# A nanobody against the PH domain of PLEKHB2

The surface this nanobody covers is a patch of strands and loops where basic, acidic and hydrophobic side chains lie close together. It belongs to the PH domain of human Pleckstrin homology domain-containing family B member 2. Every structure and outcome here is a computed prediction, untested by experiment.

Target sequence: AFVKSGWLLRQSTILKRWKKNWFDLWSDGHLIYYDDQTRQNIEDKVHMPMDCINIRTGQECRDTQPPDGKSKDCMLQIVCRDGKTISLCAESTDDCLAWKFTLQDSRT

Starting nanobody: EVQLVESGGGLVQPGGSLRLSCAASGFKNKHADYSWVRQAPGKGLEWVATIDGDAIIIDYVDSVQGRFTISRDNAKKSLYLQMNSLRAEDTAVYYCARGYDGHSLLGGLWFKRGQGTLVTVSS

Numbering runs sequentially along each chain, without an antibody scheme. At the start, binder D33 pairs with target R17 and K19, and binder R98 with target D35 and E43. Binder W47, T50 and I57 cover the target loop carrying I14 and L15. Each design makes substitutions in the template, meaning the best nanobody so far, and is compared with it.

## CDR1, CDR2 and the basic patch

To begin with a basic question, what does D33V/W110H do to affinity?

Result: Reduces it, by prediction. In the template, D33 in CDR1 forms salt bridges with target R17 and K19, while W110 in CDR3 rests against target I42 and K45. Valine has no charge, histidine offers less hydrophobic surface, and the design cannot be placed reliably on the target. Either loss could be responsible, and neither substitution is kept.

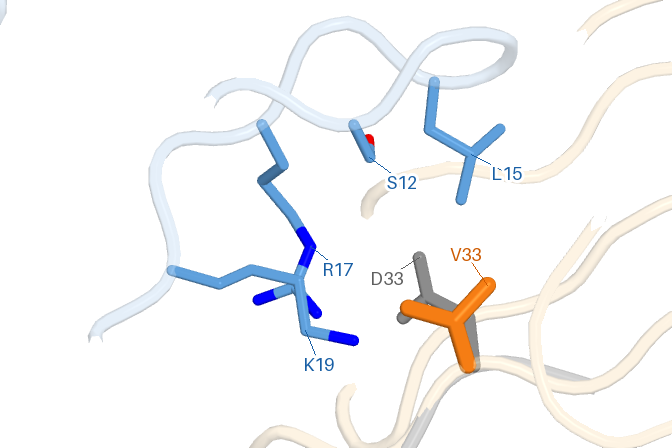
D33V overlaid on the template's pose near target R17 and K19, with the old side chain gray, the new one orange and target residues blue. In every panel, a dashed line is a polar contact in that particular model; the text counts only contacts that most of the models share.

How would you categorise D33A/G53R: affinity-enhancing, affinity-reducing or affinity-neutral?

Result: Predicted to be affinity-reducing. Alanine cannot make the salt bridges of D33, and G53 in CDR2, which only grazes target R17, acquires a positive charge. No dependable pose emerges. A more positive binder plausibly suits this basic patch less well, though the two effects cannot be separated.

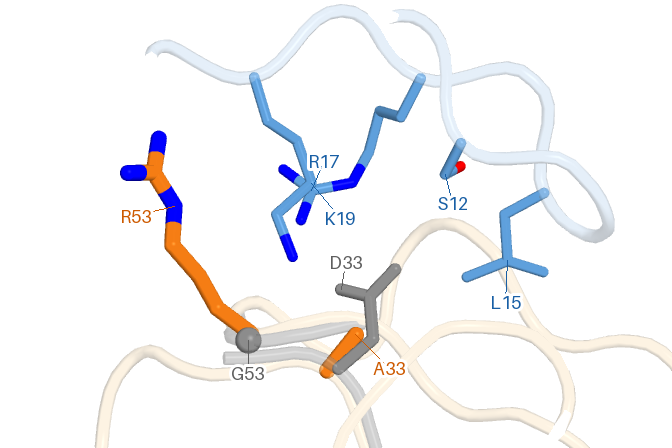
D33A/G53R overlaid on the template's pose, with target L15, R17 and K19.

Is binding better after D52I/G53P, or not?

Result: No, predicted binding is worse. D52 in CDR2 lies against target R17 and pairs with its charge. Isoleucine cannot supply that pairing, and proline restricts a backbone that glycine leaves flexible. Either might explain why the binder's position becomes uncertain.

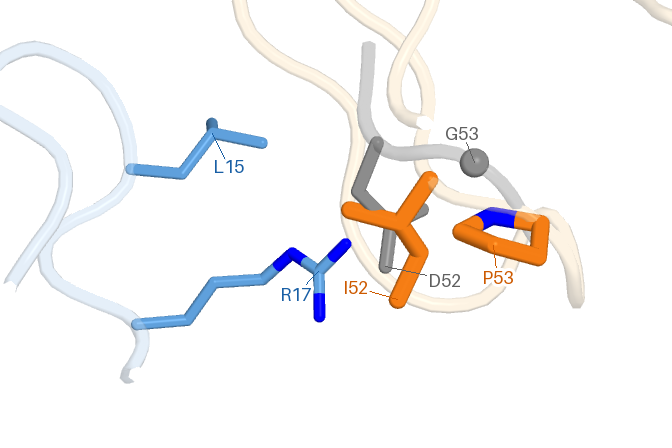
D52I/G53P beside target L15 and R17.

## CDR3 and the edges of the site

Might you tell me whether D101W makes this a weaker binder?

Result: Yes, a weaker binder in the prediction. D101 in CDR3 sits against target T13 and hydrogen-bonds to it. With tryptophan there is no trustworthy pose, which suggests that a bulky ring is a poor stand-in for a short hydrogen-bond acceptor.

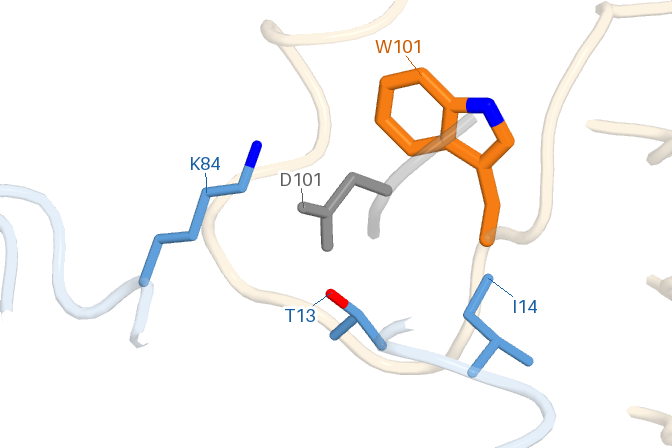
D101W overlaid on the template's pose, with target T13, I14 and K84.

What does G53D/W110R do to affinity?

Result: Leaves predicted affinity about where it is. The binder shifts, and position 110 trades its packing against target I42 and K45 for salt bridges with target D44 and D82, while coming close to the like charge of target K84. Binder D53 only brushes target R17 and K19. Gains and losses may cancel, and the template stays.

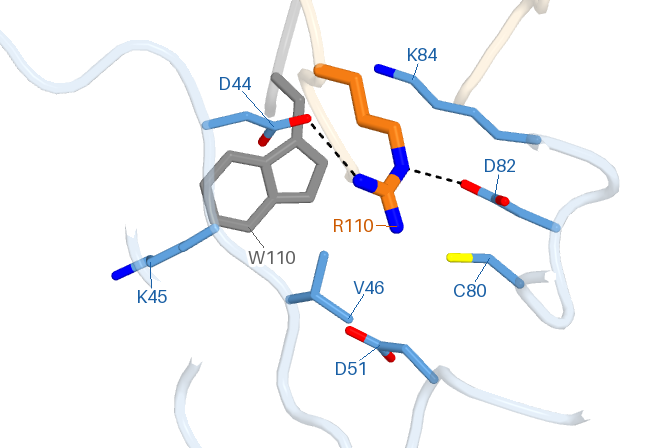
W110R with the old binder overlaid on the new pose, near target D44, K45, D82 and K84.

Is D101H affinity-enhancing, affinity-reducing or affinity-neutral?

Result: Affinity-reducing, as computed. The aspartate that bonds to target T13 is again replaced, and again no reliable pose appears. Histidine is smaller than tryptophan and can hydrogen-bond, so the position seems to ask for something more specific, perhaps aspartate's charge or compact shape.

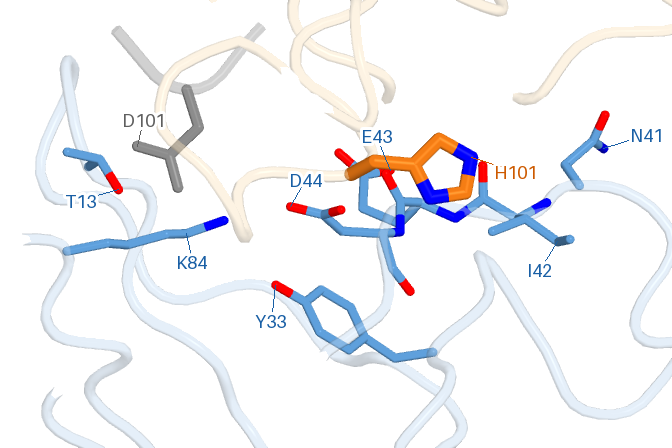
D101H overlaid on the template's pose, with target T13, E43 and D44.

Is binding better after N29S/I58T, or not?

Result: Not better; essentially unchanged in the prediction. In CDR1, S29 makes a hydrogen bond to target D35, which N29 hardly reaches. In CDR2, position 58 only skims target L15 with either side chain. The new bond brings no evident net benefit, so the starting design remains the template.

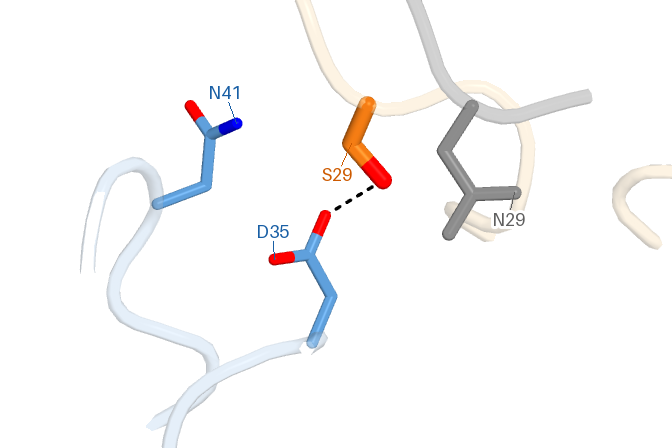
N29S beside target D35 and N41.

## CDR3 along target T13 and I14

Would you say G102K makes this a weaker binder?

Result: Not weaker; predicted to be stronger, in fact. Glycine scarcely meets target I14, whereas lysine lies against it, presumably using the hydrocarbon part of its side chain. Nearby, binder Y100 gains backbone-to-backbone hydrogen bonds with target T13 and I14 and contact with target K19. The benefit may therefore come partly from how the whole loop settles. G102K enters the template.

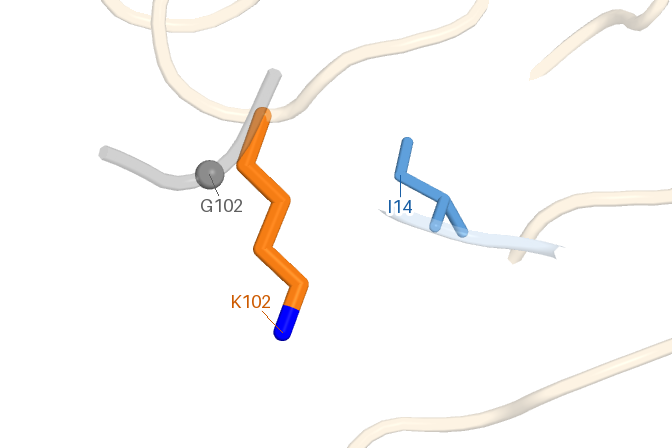
G102K beside target I14.

What does Y100K do to affinity for the target?

Result: Reduces predicted affinity sharply. Besides its backbone bonds, Y100 leans on target S12, K19 and E43. With lysine, the design has no convincing pose. A likely difficulty is placing a long, positive side chain near target R10 and K19.

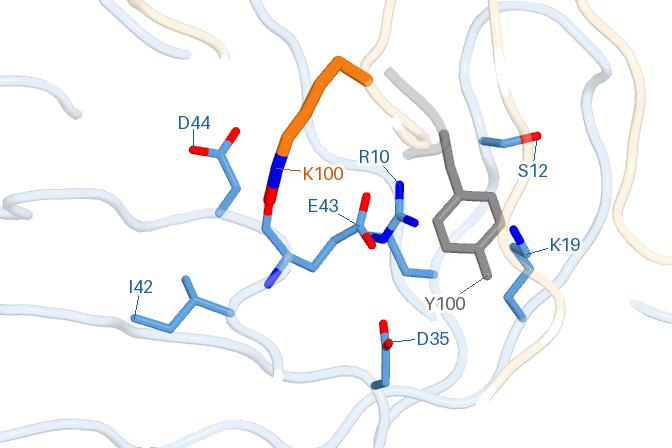
Y100K among target R10, S12, K19 and E43.

Where does Y100S belong: affinity-enhancing, affinity-reducing or affinity-neutral?

Result: Affinity-enhancing, by prediction. Serine gives up the ring's contacts but retains the backbone hydrogen bond with target I14. The ring is apparently dispensable, and a small polar residue may let the loop sit more comfortably, although the contacts alone do not explain the gain. Y100S is carried forward.

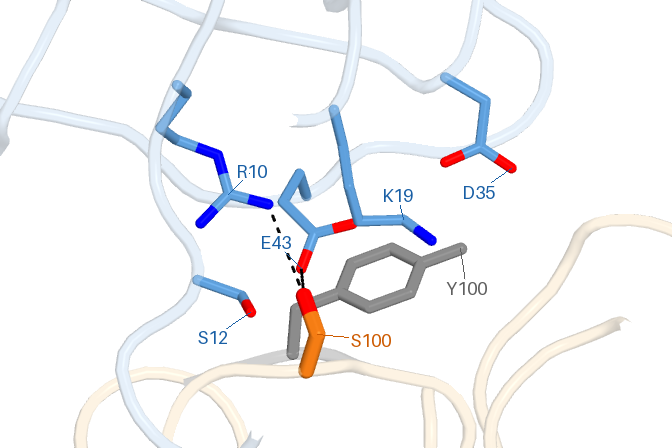
Y100S among target R10, S12, K19 and E43.

Is binding better after S100W, or not?

Result: No, it is predicted to be far worse. The template holds the backbone of S100 against target I14, while the tryptophan design cannot be positioned with any certainty. Tyrosine fits here in earlier templates, but the larger double ring may crowd the loop away from the target.

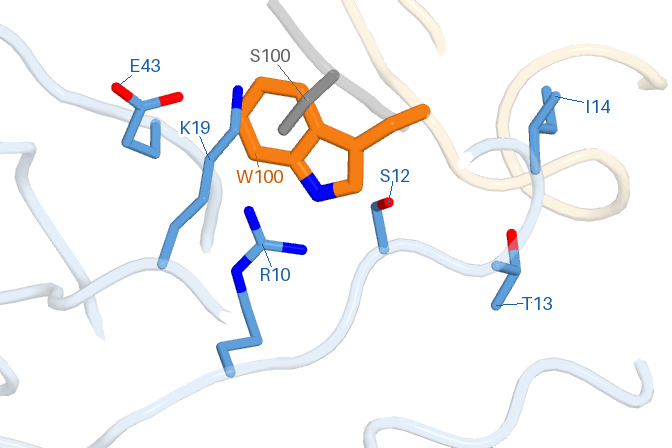
S100W with target R10, T13, I14 and K19.

Could you tell me whether K102V weakens the binder?

Result: Not weaker, just about equivalent as modelled. Both lysine and valine lie against target I14 and hydrogen-bond through their backbone to target T13. This suggests that position 102 supplies packing and has little need of a charge. The template keeps K102.

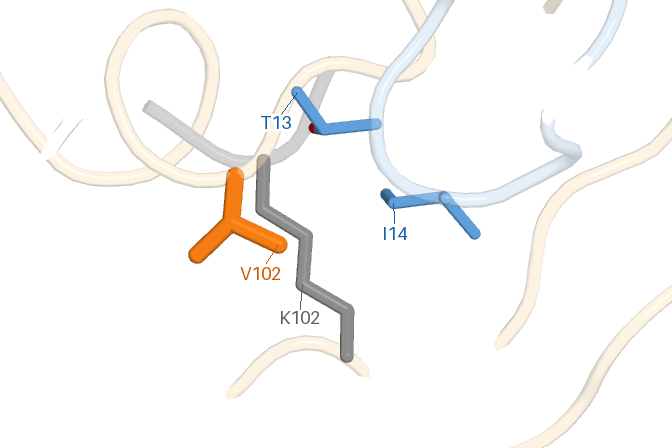
K102V beside target T13 and I14.

## Around target E43 and D44

What does S104K do to affinity?

Result: Reduces it, according to the prediction. S104 in CDR3 hydrogen-bonds to target D44 and to the backbone of target E43. Lysine keeps the backbone bond and adds a salt bridge with E43, but loses the bond to D44. Opposite charges do not guarantee a gain: burying and immobilising a long, charged side chain may cost more than the pairing returns.

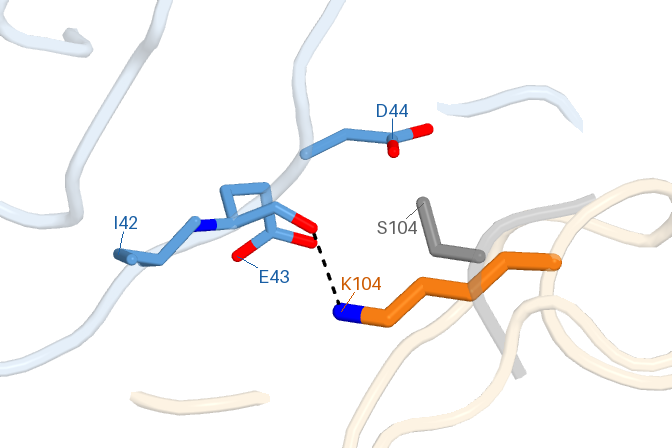
S104K beside target I42, E43 and D44.

How would you class K28T/L105I: enhancing, reducing or neutral for affinity?

Result: Predicted to be affinity-enhancing. Position 28 in CDR1 loses its faint contact with target D36, and position 105 in CDR3 remains at the fringe of target I14. Elsewhere, binder L109 comes to rest against target D44, while binder S104 loses its hydrogen bond to that residue. These changes offer no clear explanation, and neither substitution can take the credit alone. Both join the template.

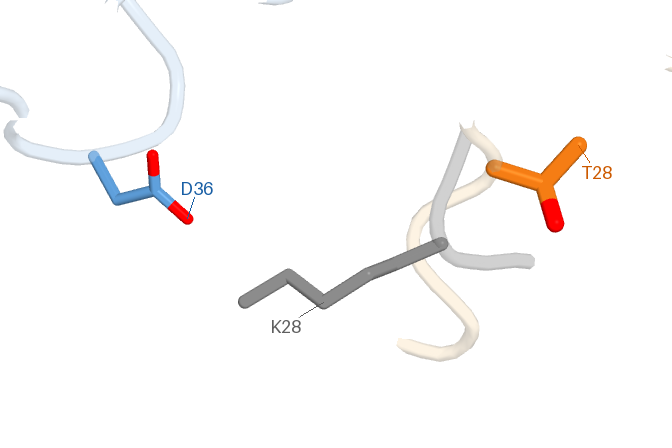
K28T near target D36.

Is binding better after I58T/H103S, or not?

Result: Better, yes, in the prediction. S103 in CDR3 preserves histidine's contact with target K84 and adds a hydrogen bond to target D44, while position 58 still only skims target L15. Binder E1 also gains hydrogen bonds to the backbone of target Q40 and I42, and binder D101 settles against target T13. The serine's bond is an attractive explanation, but H103S is never tested alone. Both substitutions are kept.

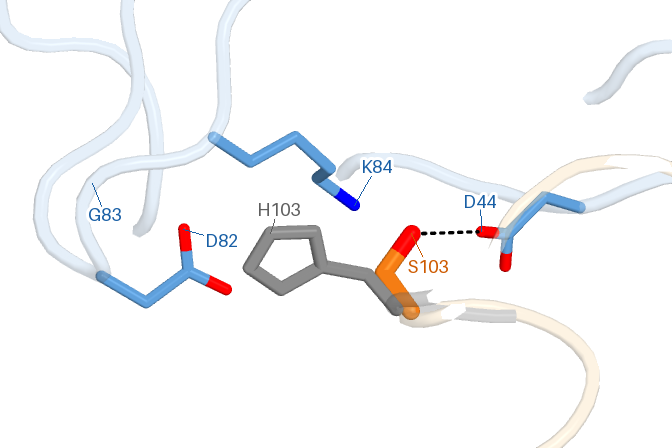
H103S near target D44, D82 and K84.

## Facing target R10 and K19

Might you tell me whether D33Y/K102S makes a weaker binder?

Result: Yes, a much weaker one, as predicted. In this template, D33 pairs with target K19 and K102 lies against target I14. Tyrosine removes the negative charge, serine offers little to pack with, and no credible pose remains. Every design that replaces D33 fares worse, though each also carries another substitution.

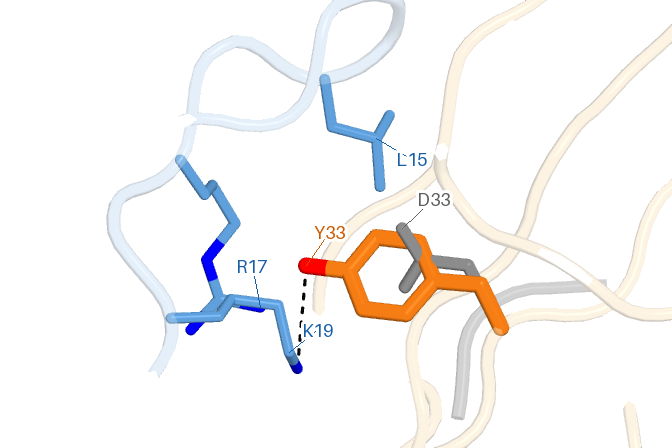
D33Y beside target L15, R17 and K19.

What does S100K do to affinity?

Result: Greatly reduces the computed affinity. By now S100 hydrogen-bonds to target R10 and E43, touches target K19, and pairs its backbone with that of target T13 and I14. Lysine leaves the binding geometry unresolved. As with Y100K, both length and positive charge probably count against it in this close, polar space.

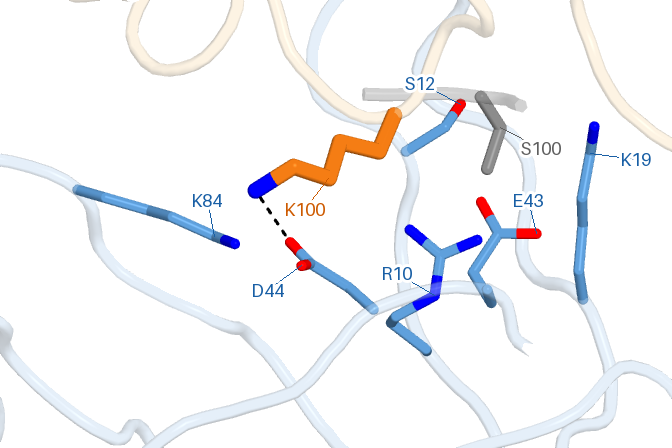
S100K among target R10, S12, K19 and E43.

Would you call N29G/S100Y affinity-enhancing, affinity-reducing or affinity-neutral?

Result: Strongly affinity-reducing, by prediction. The binder shifts, and Y100 merely grazes target T13 and I14, without the serine's hydrogen bonds. Position 29 exchanges the bond it now has with target D35 for a backbone bond with target I42. Binder F27 and T28 also gain contacts with I42, while binder E1 and V2 lose their bonds to the target's Q40 to I42 stretch. Tyrosine is tolerated in earlier templates, so the interface may since have closed around serine, or N29G may share the blame.

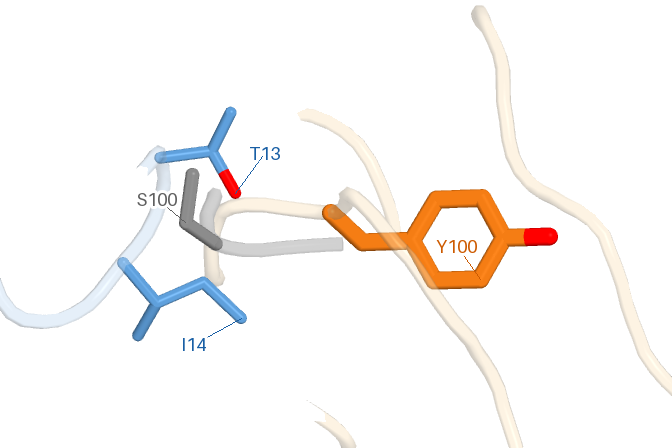
S100Y with the old binder overlaid on the new pose, near target T13 and I14.

Is binding better after D33L/D101R, or not?

Result: No, it is expected to be far worse. In the template, D33 pairs with target K19, and D101 pairs with target R10 while hydrogen-bonding to target T13. D101 also sits near the like charge of target E43, which an arginine might seem to suit, yet the design finds no reliable pose. Removing acidic partners for both K19 and R10 is a plausible cause, with the share of each unknown.

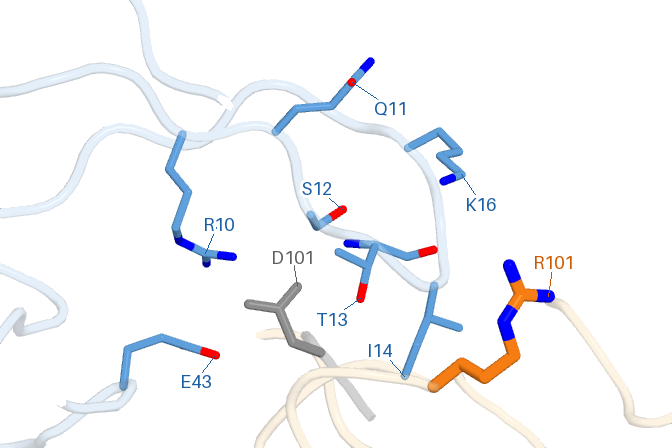
D101R overlaid on the template's pose, with target R10, T13 and E43.

## The whole interface

The best design carries K28T/I58T/Y100S/G102K/H103S/L105I. It is predicted to bind far better than the starting nanobody, and its interface is modelled with confidence.

Final sequence: EVQLVESGGGLVQPGGSLRLSCAASGFTNKHADYSWVRQAPGKGLEWVATIDGDAIITDYVDSVQGRFTISRDNAKKSLYLQMNSLRAEDTAVYYCARGSDKSSILGGLWFKRGQGTLVTVSS

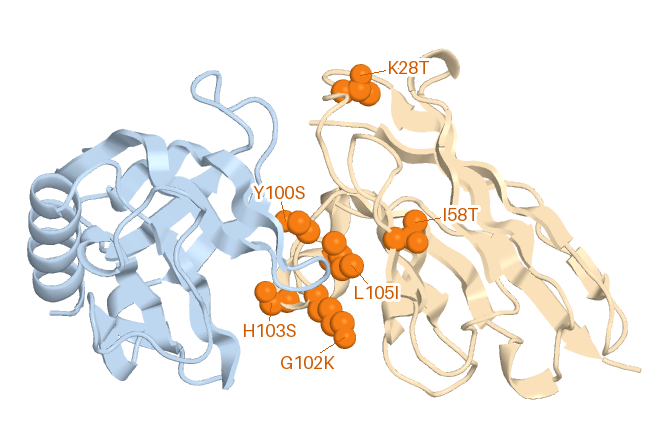
The final complex, with the target pale blue, the binder pale orange and side chains that differ from the start as orange spheres.

So what does this target want from a binder? The predictions favor acidic side chains opposite its basic ones: binder D33 with target K19, D52 with R17, and D101 with R10. The evidence is most direct for D101, the only one of these replaced on its own.

In CDR3 they favor small polar residues, with serines at 100, 103 and 104 lying along target E43 and D44, and the backbone at 100 bonded to target T13 and I14. Position 102 does best with a side chain that can lie against target I14, and lysine and valine serve about equally. Around this centre, binder W47, T50 and I57 cover target I14 and L15, binder R98 pairs with target D35, and the binder's N-terminus bonds to the target's Q40 to I42 loop, although no design tests those binder residues.

The predictions argue against lysine or tryptophan at 100, histidine or tryptophan at 101, lysine at 104, and combinations that remove the acid at 33 or 52. On this surface, they favor keeping the existing charge pairs and using short hydrogen-bonding side chains where CDR3 runs close to the target.